The target is UDP-4-amino-4,6-dideoxy-N-acetyl-beta-L-altrosamine N-acetyltransferase from Bacillaceae.

Target sequence: MDEFRLRDVERADLPMIWKWRNAEHIRIHMYHDQWIPWEDHVSWFERDQQNPSSYTKLFIYKERPIGVVRFTNIDQKQGTCEWGFYIGDREAPKGAGTAMGMLGLDFMFETVGIRKVCAEVLDVNVASLRFHEKLGFVPEGRLIEQIVREGKFIDVIPMGLFKDGWLKRREILKRGQDDGNRNHRKKGRS

Starting minibinder sequence: MSEEKKKLVEKLEKAMLDVFEELVEARAELAKAIGATKEETKEWDKALIKLYEGFEEILKELRK

This is the structural model for those sequences.
């Protein structure tokens, strides 16, 4: 039952994460899609380890790393943060994205104790939009033509989820898992 | 898979990671010494990622 878990990213994970983050199928769905040189990747890791306003977790299935979830811009006074994630392993089991989202949201809402998680999702990333809706996120607007890539403009959809909304949505998702355990094929990406 | 084989595979994995880290650090030192830009080192980094993928393929086969 607890086939999935989160742990902190360690230095030994950096080559795998670097490979994932620079893979085209992951990079094109990220807010910032630029190629990341190794030295920038290491510098990011060193800053992240010292940053009290962020958590970076490795998502594990049966002791095998399969993805990353990050919480950033944690503001304890306002009780808010932002989040982003991806599944890097192409052989991840069905439903892995939902499990990662549930573990991450439980951590932030119940362990860290924030009140609202925010996401910014590219309008063209239909899978991520559907994934966030499944977890109970609500669109809060549309940033028209916020990003340009290869001559094409992309809208950004800010979305939010409050703690009380998550607690209710979690119970619905748990019942679906217990009743039939139907894995969703959609992968959670920001 | 036996515990002995599992431990030897883990030892190989650590050696692969150590080698990879030395390569990317040497690549970074070279880039700094010659003033290479991010764009100029991108192709080098793609090759290093392919090497890392080769390590992963070996480990995947050993863990079947």
């Amino acid at each position: 039952m607890d086939e999935f878990r989160l742990r902190d990213v360690e230095r030994a994970d950096l080559p795998m994460i670097w490979k994932w983050r620079n893979a085209e199928h992951i990079r094109i769905h990220m807010y910032h899609d630029q190629w990341i040189p190794w030295e920038d990747h290491v510098s990011w890791f060193e800053r992240d380890q010292q940053n009290p306003s962020s958590y970076t977790k490795l998502f594990i299935y049966k002791e095998r790393p399969i993805g990353v979830v990050r919480f950033t811009n944690i503001d304890q006074k306002q009780g808010t943060c932002e989040w982003g994630f991806y599944i890097g392993d192409r052989e991840a089991p069905k439903g892995a994205g939902t499990a990662m989202g549930m573990l991450g949201l439980d951590f932030m809402f119940e362990t860290v104790g924030i009140r609202k998680v925010c996401a910014e999702v590219l309008d063209v990333n239909v899978a991520s939009l559907r994934f966030h809706e499944k977890l109970g996120f609500v669109p809060e607007g549309r940033l028209i033509e916020q990003i340009v890539r290869e001559g094409k403009f992309i809208d950004v959809i800010p979305m939010g989820l409050f703690k009380d909304g998550w607690l209710k949505r979690r119970e619905i998702l748990k019942r679906g898992q217990d009743d039939g355990n139907r894995n969703h094929r959609k992968k959670g990406r920001s | 898979m036996s515990e002995e084989k599992k431990k030897l595979v883990e030892k190989l994995e650590k050696a692969m990671l150590d080698v990879f880290e030395e390569l990317v650090e040497a690549r970074a030192e070279l880039a700094k010494a010659i003033g290479a830009t991010k764009e100029e080192t991108k192709e080098w980094d793609k090759a290093l990622i392919k090497l890392y993928e080769g390590f992963e393929e070996i480990l995947k086969e050993l863990r079947k």

None of these binders has been made or tested, so every structure and binding effect here is a prediction.

Step 1. Does K60R leave the target bound more firmly than the starting design does?

Result: No, it is predicted to be bound about as firmly. K60, on the binder's second helix, forms a salt bridge with E91 in a target loop. Arginine keeps the positive charge but finds no lasting partner, which suggests that the bridge contributes little. The starting design remains the parent sequence, the best so far and the one that receives the next edit.

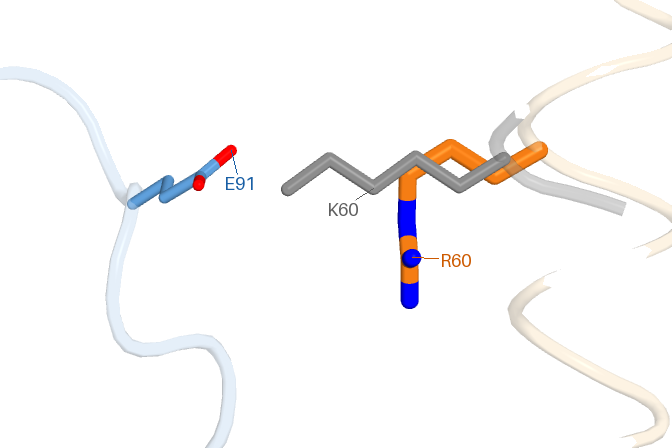
K60R near target E91, with the old side chain in gray, the new one in orange and the target's residues in blue. Throughout, dashed lines are the polar contacts of just the one model drawn; the text follows the consensus of the predictions, so the two can differ.

Step 2. Is K60T likely to harm binding?

Result: No, it is likely neutral. Threonine gives up both the charge and the bridge to target E91, again at no apparent cost. Elsewhere, binder F20 settles against target W38, and binder K42 comes near the similarly charged R27 of the target. The edit is not kept.

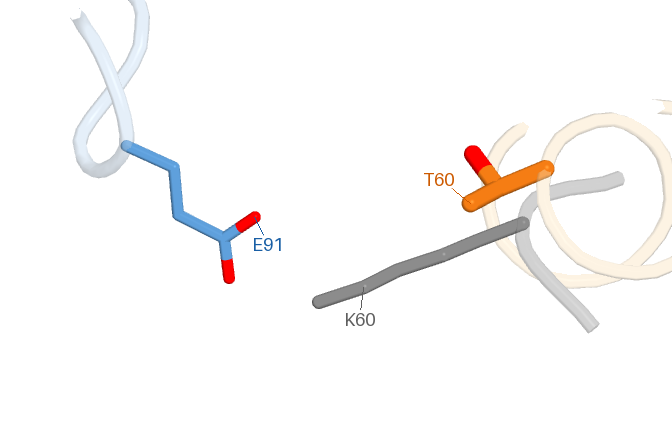
K60T, shown with target E91.

Step 3. Does L17Y+Y52W+E56L weaken or strengthen the binder's grip?

Result: It greatly weakens the predicted grip. In the parent sequence, L17 grazes target A12 and P15, Y52 rests on target P15, M16 and K19, and E56 forms a salt bridge with that same lysine. The variant cannot be placed reliably on the target. Larger rings and a lost negative charge could all contribute, but no single edit can be blamed, and all are dropped.

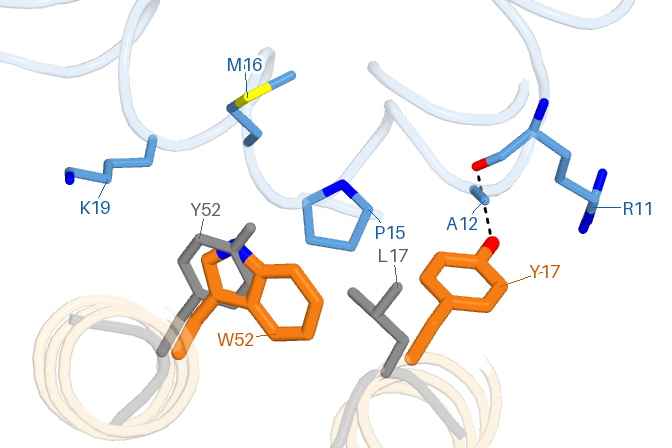
L17Y and Y52W with target R11, A12, P15, M16 and K19.

Step 4. Would V24A damage the interface?

Result: No, it likely benefits binding. Position 24, on the binder's first helix, touches target W38 as either valine or alanine. With alanine there, binder F20 also reaches W38 and binder D45 gains a hydrogen bond to target W35, although binder K42 nears the positive charge of target R27. The smaller side chain may let the helices sit more snugly against the tryptophans. V24A joins the parent sequence.

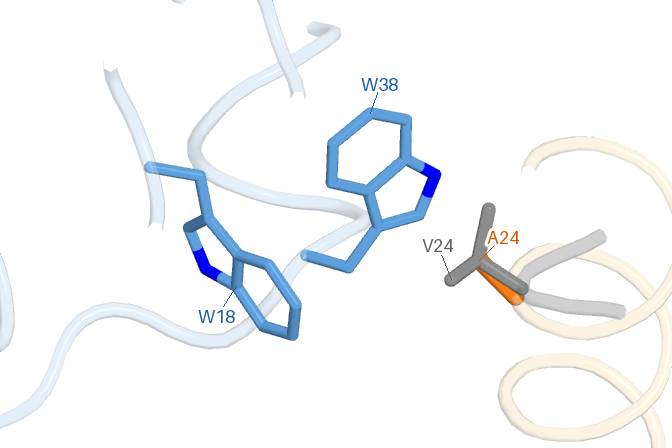
V24A beside target W18 and W38.

Step 5. Is the target held more firmly with Y52N than with the parent sequence?

Result: No, the modelled hold is less firm. The tyrosine on the second helix covers target P15 and M16, while asparagine reaches only P15. Binder L17 now leans on target A12 and P15, but binder E25 loses its salt bridge with target R11. A broad ring probably suits this nonpolar patch better than a short polar amide, and Y52 stays.

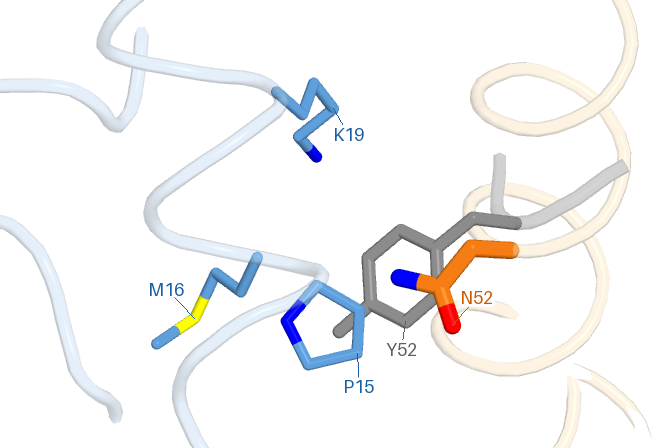
Y52N with target P15, M16 and K19.

Step 6. Is D45Y likely to be harmful to binding?

Result: Yes, likely very harmful. D45, on the second helix, lies against target W18 and W35 and hydrogen bonds to W35. Tyrosine trades the W35 contacts for packing against target W38 and a hydrogen bond to target E39. Meanwhile, the binder's own R27 loses its salt bridge with E39. The ring seems to disrupt an arrangement that suits a small polar residue, and separating binder K42 from target R27 does not make up for it. D45 is retained.

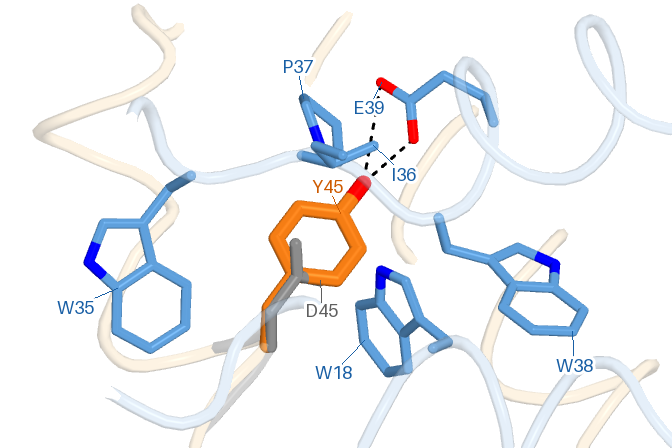
D45Y among target W18, W35, I36, P37, W38 and E39.

Step 7. Does F20Y loosen or tighten the grip on the target?

Result: It loosens the computed grip sharply. Either ring at this first-helix position sits against target P15, W18 and W38, so the contacts alone do not explain the drop. One possibility is that tyrosine's hydroxyl is buried in a nonpolar spot with no hydrogen bond to repay the loss of water. The parent sequence keeps F20.

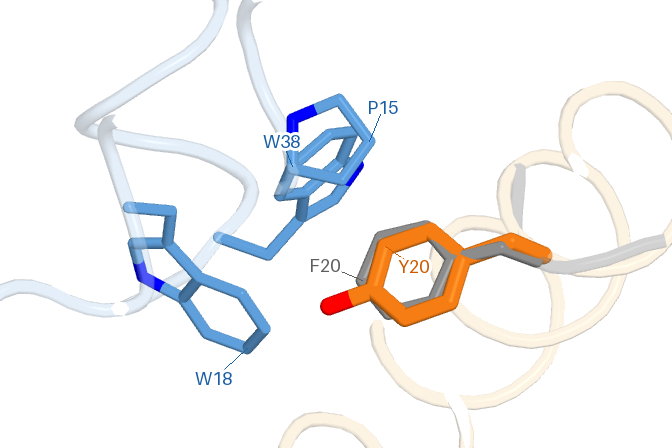
F20Y with target P15, W18 and W38.

Step 8. Does A28Y+K42M+D45W damage the interface?

Result: Yes, binding likely suffers badly. Binder position 28 still touches target E39, and M42 keeps lysine's contact with target W35 without placing a positive charge near target R27. W45 spreads across target W18, W35, W38 and E39 but lacks aspartate's hydrogen bond to W35, and the bridge from binder E25 to target R11 disappears. This fits the idea from step 6 that position 45 tolerates big rings poorly, though the other edits may share the blame. None is carried forward.

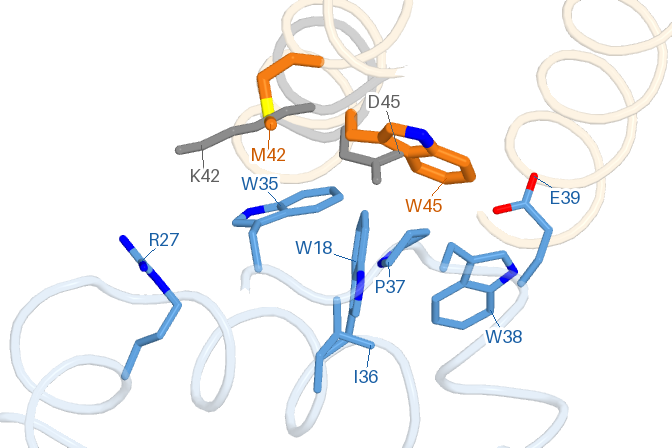
D45W and K42M with target W18, R27 and the stretch from W35 to E39.

Step 9. Does E21F leave the target bound more firmly than the parent sequence does?

Result: Yes, the prediction is for firmer binding. E21, on the first helix, forms a salt bridge with target R11. Phenylalanine instead lies against target R11, P15 and W38, and binder K42 is no longer close to target R27. An aromatic ring can pack on arginine, proline and tryptophan alike, which plausibly repays more than a charge pair competing with water. E21F enters the parent sequence.

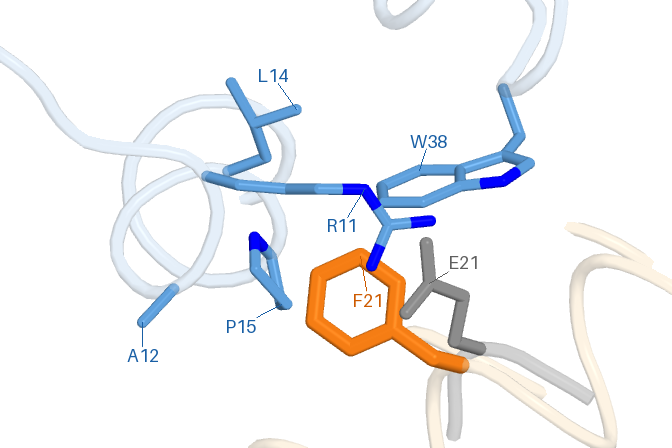
E21F with target R11, A12, L14, P15 and W38.

Step 10. Should we expect A26E to hurt binding?

Result: No, it is likely neutral. Neither alanine nor glutamate at this first-helix position makes a persistent contact with the target, so the new charge presumably faces water. The parent sequence is unchanged.

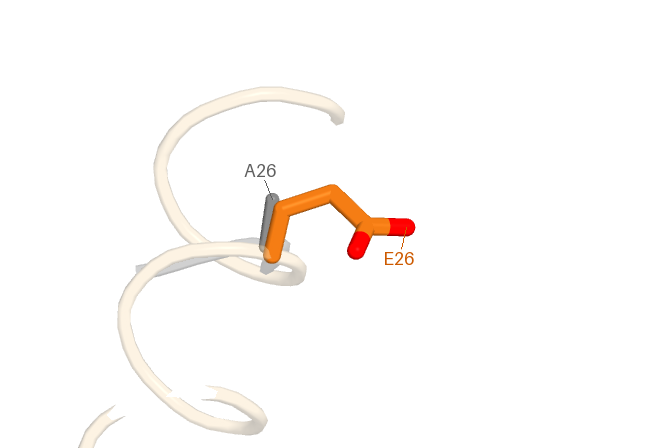
A26E, with no target residue near enough to be drawn.

Step 11. Does V9I+F21E+E56Q strengthen or weaken the grip?

Result: It weakens the predicted grip by a wide margin. Binder position 9 stays out of contact, while position 21 swaps its packing on target R11, P15 and W38 for the old bridge to R11. Q56 lets go of target K19, which pairs with binder E53 instead, and binder D45 loses a hydrogen bond to the backbone of target W38. Step 9 suggests that removing the ring accounts for some of the loss, but E56Q may add to it. The edits are discarded.

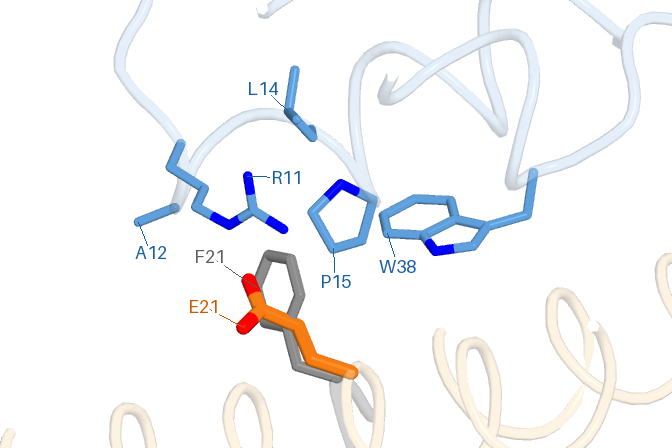
F21E with target R11, A12, L14, P15 and W38.

Step 12. Would F21K do the interface any damage?

Result: Yes, binding is expected to suffer greatly. Lysine loses the ring's contacts with target R11, P15 and W38 and forms nothing stable in their place. Unlike glutamate, it cannot form a salt bridge with R11, and it may be repelled. F21 stays.

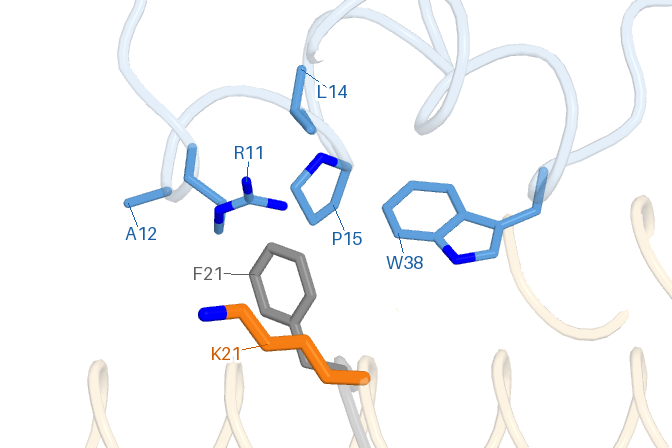
F21K alongside target R11, A12, L14, P15 and W38.

Step 13. Is the target bound more firmly after E22K+T41I+K46Q?

Result: Yes, it is predicted to be bound more firmly. On the second helix, I41 reaches target P37, where threonine had no consistent contact, and Q46 rests on target W35 as lysine did. Binder position 22 remains off the interface. Elsewhere, binder E56 stops packing against target K19, and binder K42 again approaches target R27. The nonpolar contact between isoleucine and proline is an appealing explanation, but this step does not isolate it. All three edits pass into the parent sequence.

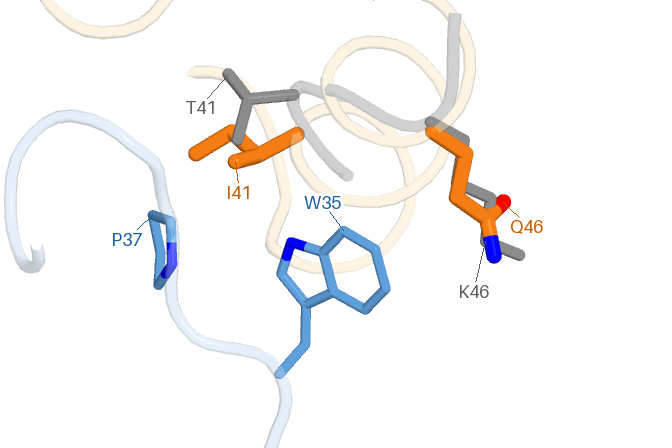
K46Q and T41I with target W35 and P37.

Step 14. Is K60S likely to harm binding?

Result: No, it is likely neutral. Serine drops the salt bridge to target E91, just as arginine and threonine did. That such different side chains fare alike is good reason to think the bridge is dispensable. With no improvement to keep, K60 remains.

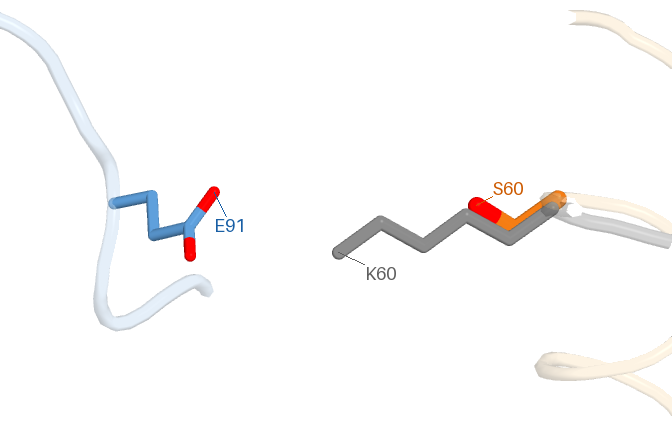
K60S near target E91.

Step 15. Does A24V+A28Y+I49R weaken or strengthen the binder's hold?

Result: It weakens the modelled hold severely. In the parent sequence, A24 touches target W38, A28 touches target E39, and I49 nestles among target W18, K19 and W35. The variant has no dependable bound arrangement, so its contacts are unknown. Arginine would bring a positive charge into a largely nonpolar site beside K19, while the other edits add bulk and undo step 4. Any of these could matter, and none is kept.

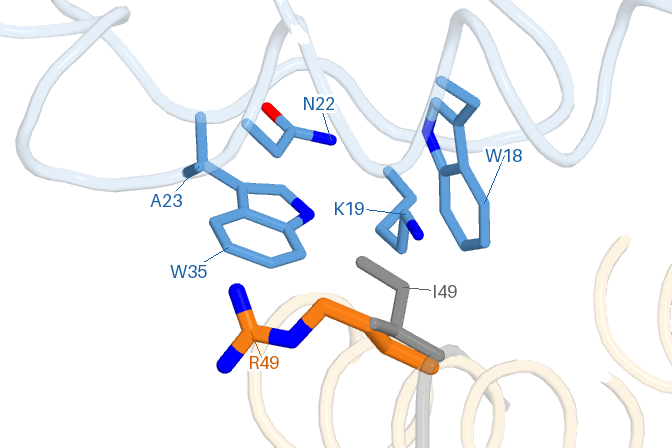
I49R, laid onto the parent sequence's pose, with target W18, K19, N22, A23 and W35.

Step 16. Does E25Y damage the interface?

Result: No, binding likely holds. On the first helix, tyrosine replaces glutamate's salt bridge to target R11 with a hydrogen bond to the same residue, and it also touches target V42. The gains and losses appear to balance, so the parent sequence keeps E25.

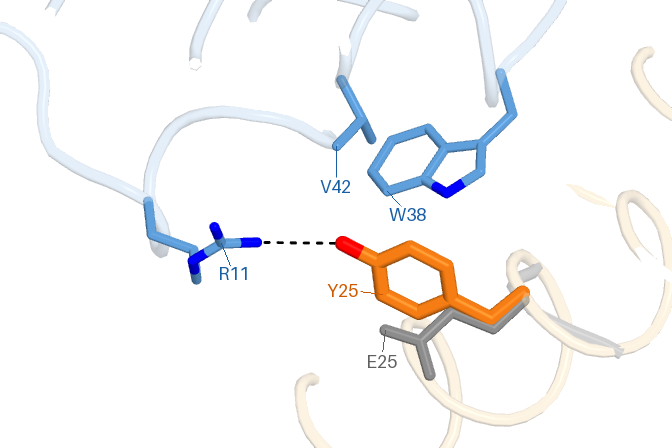
E25Y with target R11, W38 and V42.

Step 17. Does Q46K leave the target held more firmly than the parent sequence does?

Result: No, the predicted hold is about the same. Both glutamine and lysine lie against target W35, probably through their carbon stems. Since undoing K46Q changes so little, the gain in step 13 more likely comes from T41I, E22K or both, with the contacts pointing toward T41I. Q46 stays.

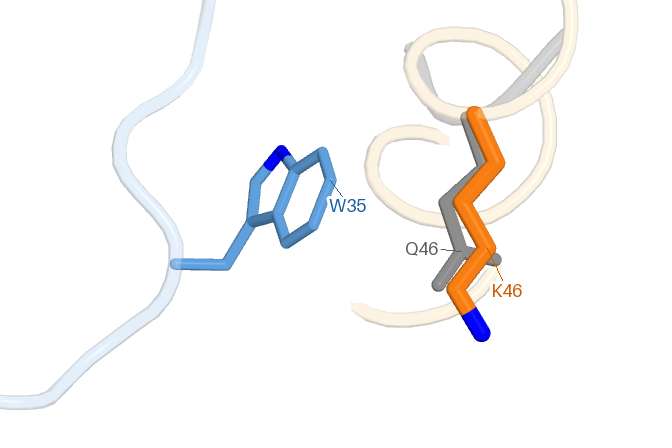
Q46K beside target W35.

The best design overall is the one from step 13, which carries E21F+E22K+V24A+T41I+K46Q. It is predicted to bind far better than the starting design, and its interface is modelled with confidence.

Final sequence: MSEEKKKLVEKLEKAMLDVFFKLAEARAELAKAIGATKEEIKEWDQALIKLYEGFEEILKELRK

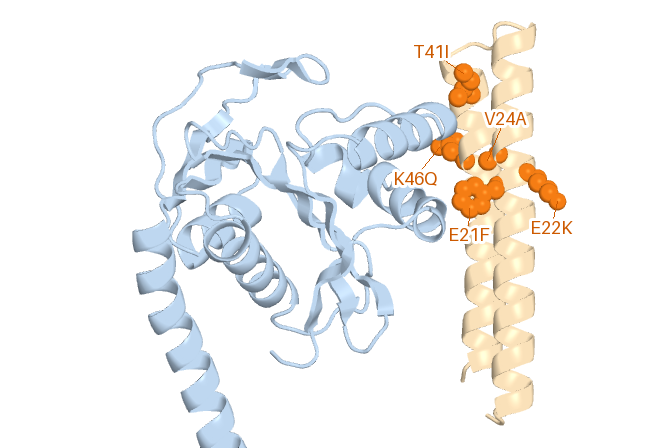
The whole final complex, with the target in pale blue, the binder in pale orange and the side chains that differ from the start as orange spheres.

So what does this target want from a binder? The predictions favor close nonpolar packing over target P15, W18, W35 and W38. On the binder's first helix, that means phenylalanine at 20 and 21 and a small alanine at 24. On the second, it means tyrosine at 52 over target P15 and M16, with a compact aspartate at 45 that hydrogen bonds to target W35 and the backbone of W38. Isoleucines at 41 and 49 also look well suited, although neither position was edited alone.

Binder E25, R27 and E56 add salt bridges to target R11, E39 and K19, respectively, but the computed outcomes leave room for change at binder positions 25, 26, 46 and 60. They argue against tyrosine at 20, a charge at 21, valine at 24, a large ring at 45 and a short polar residue at 52, and, with less certainty, against arginine at 49.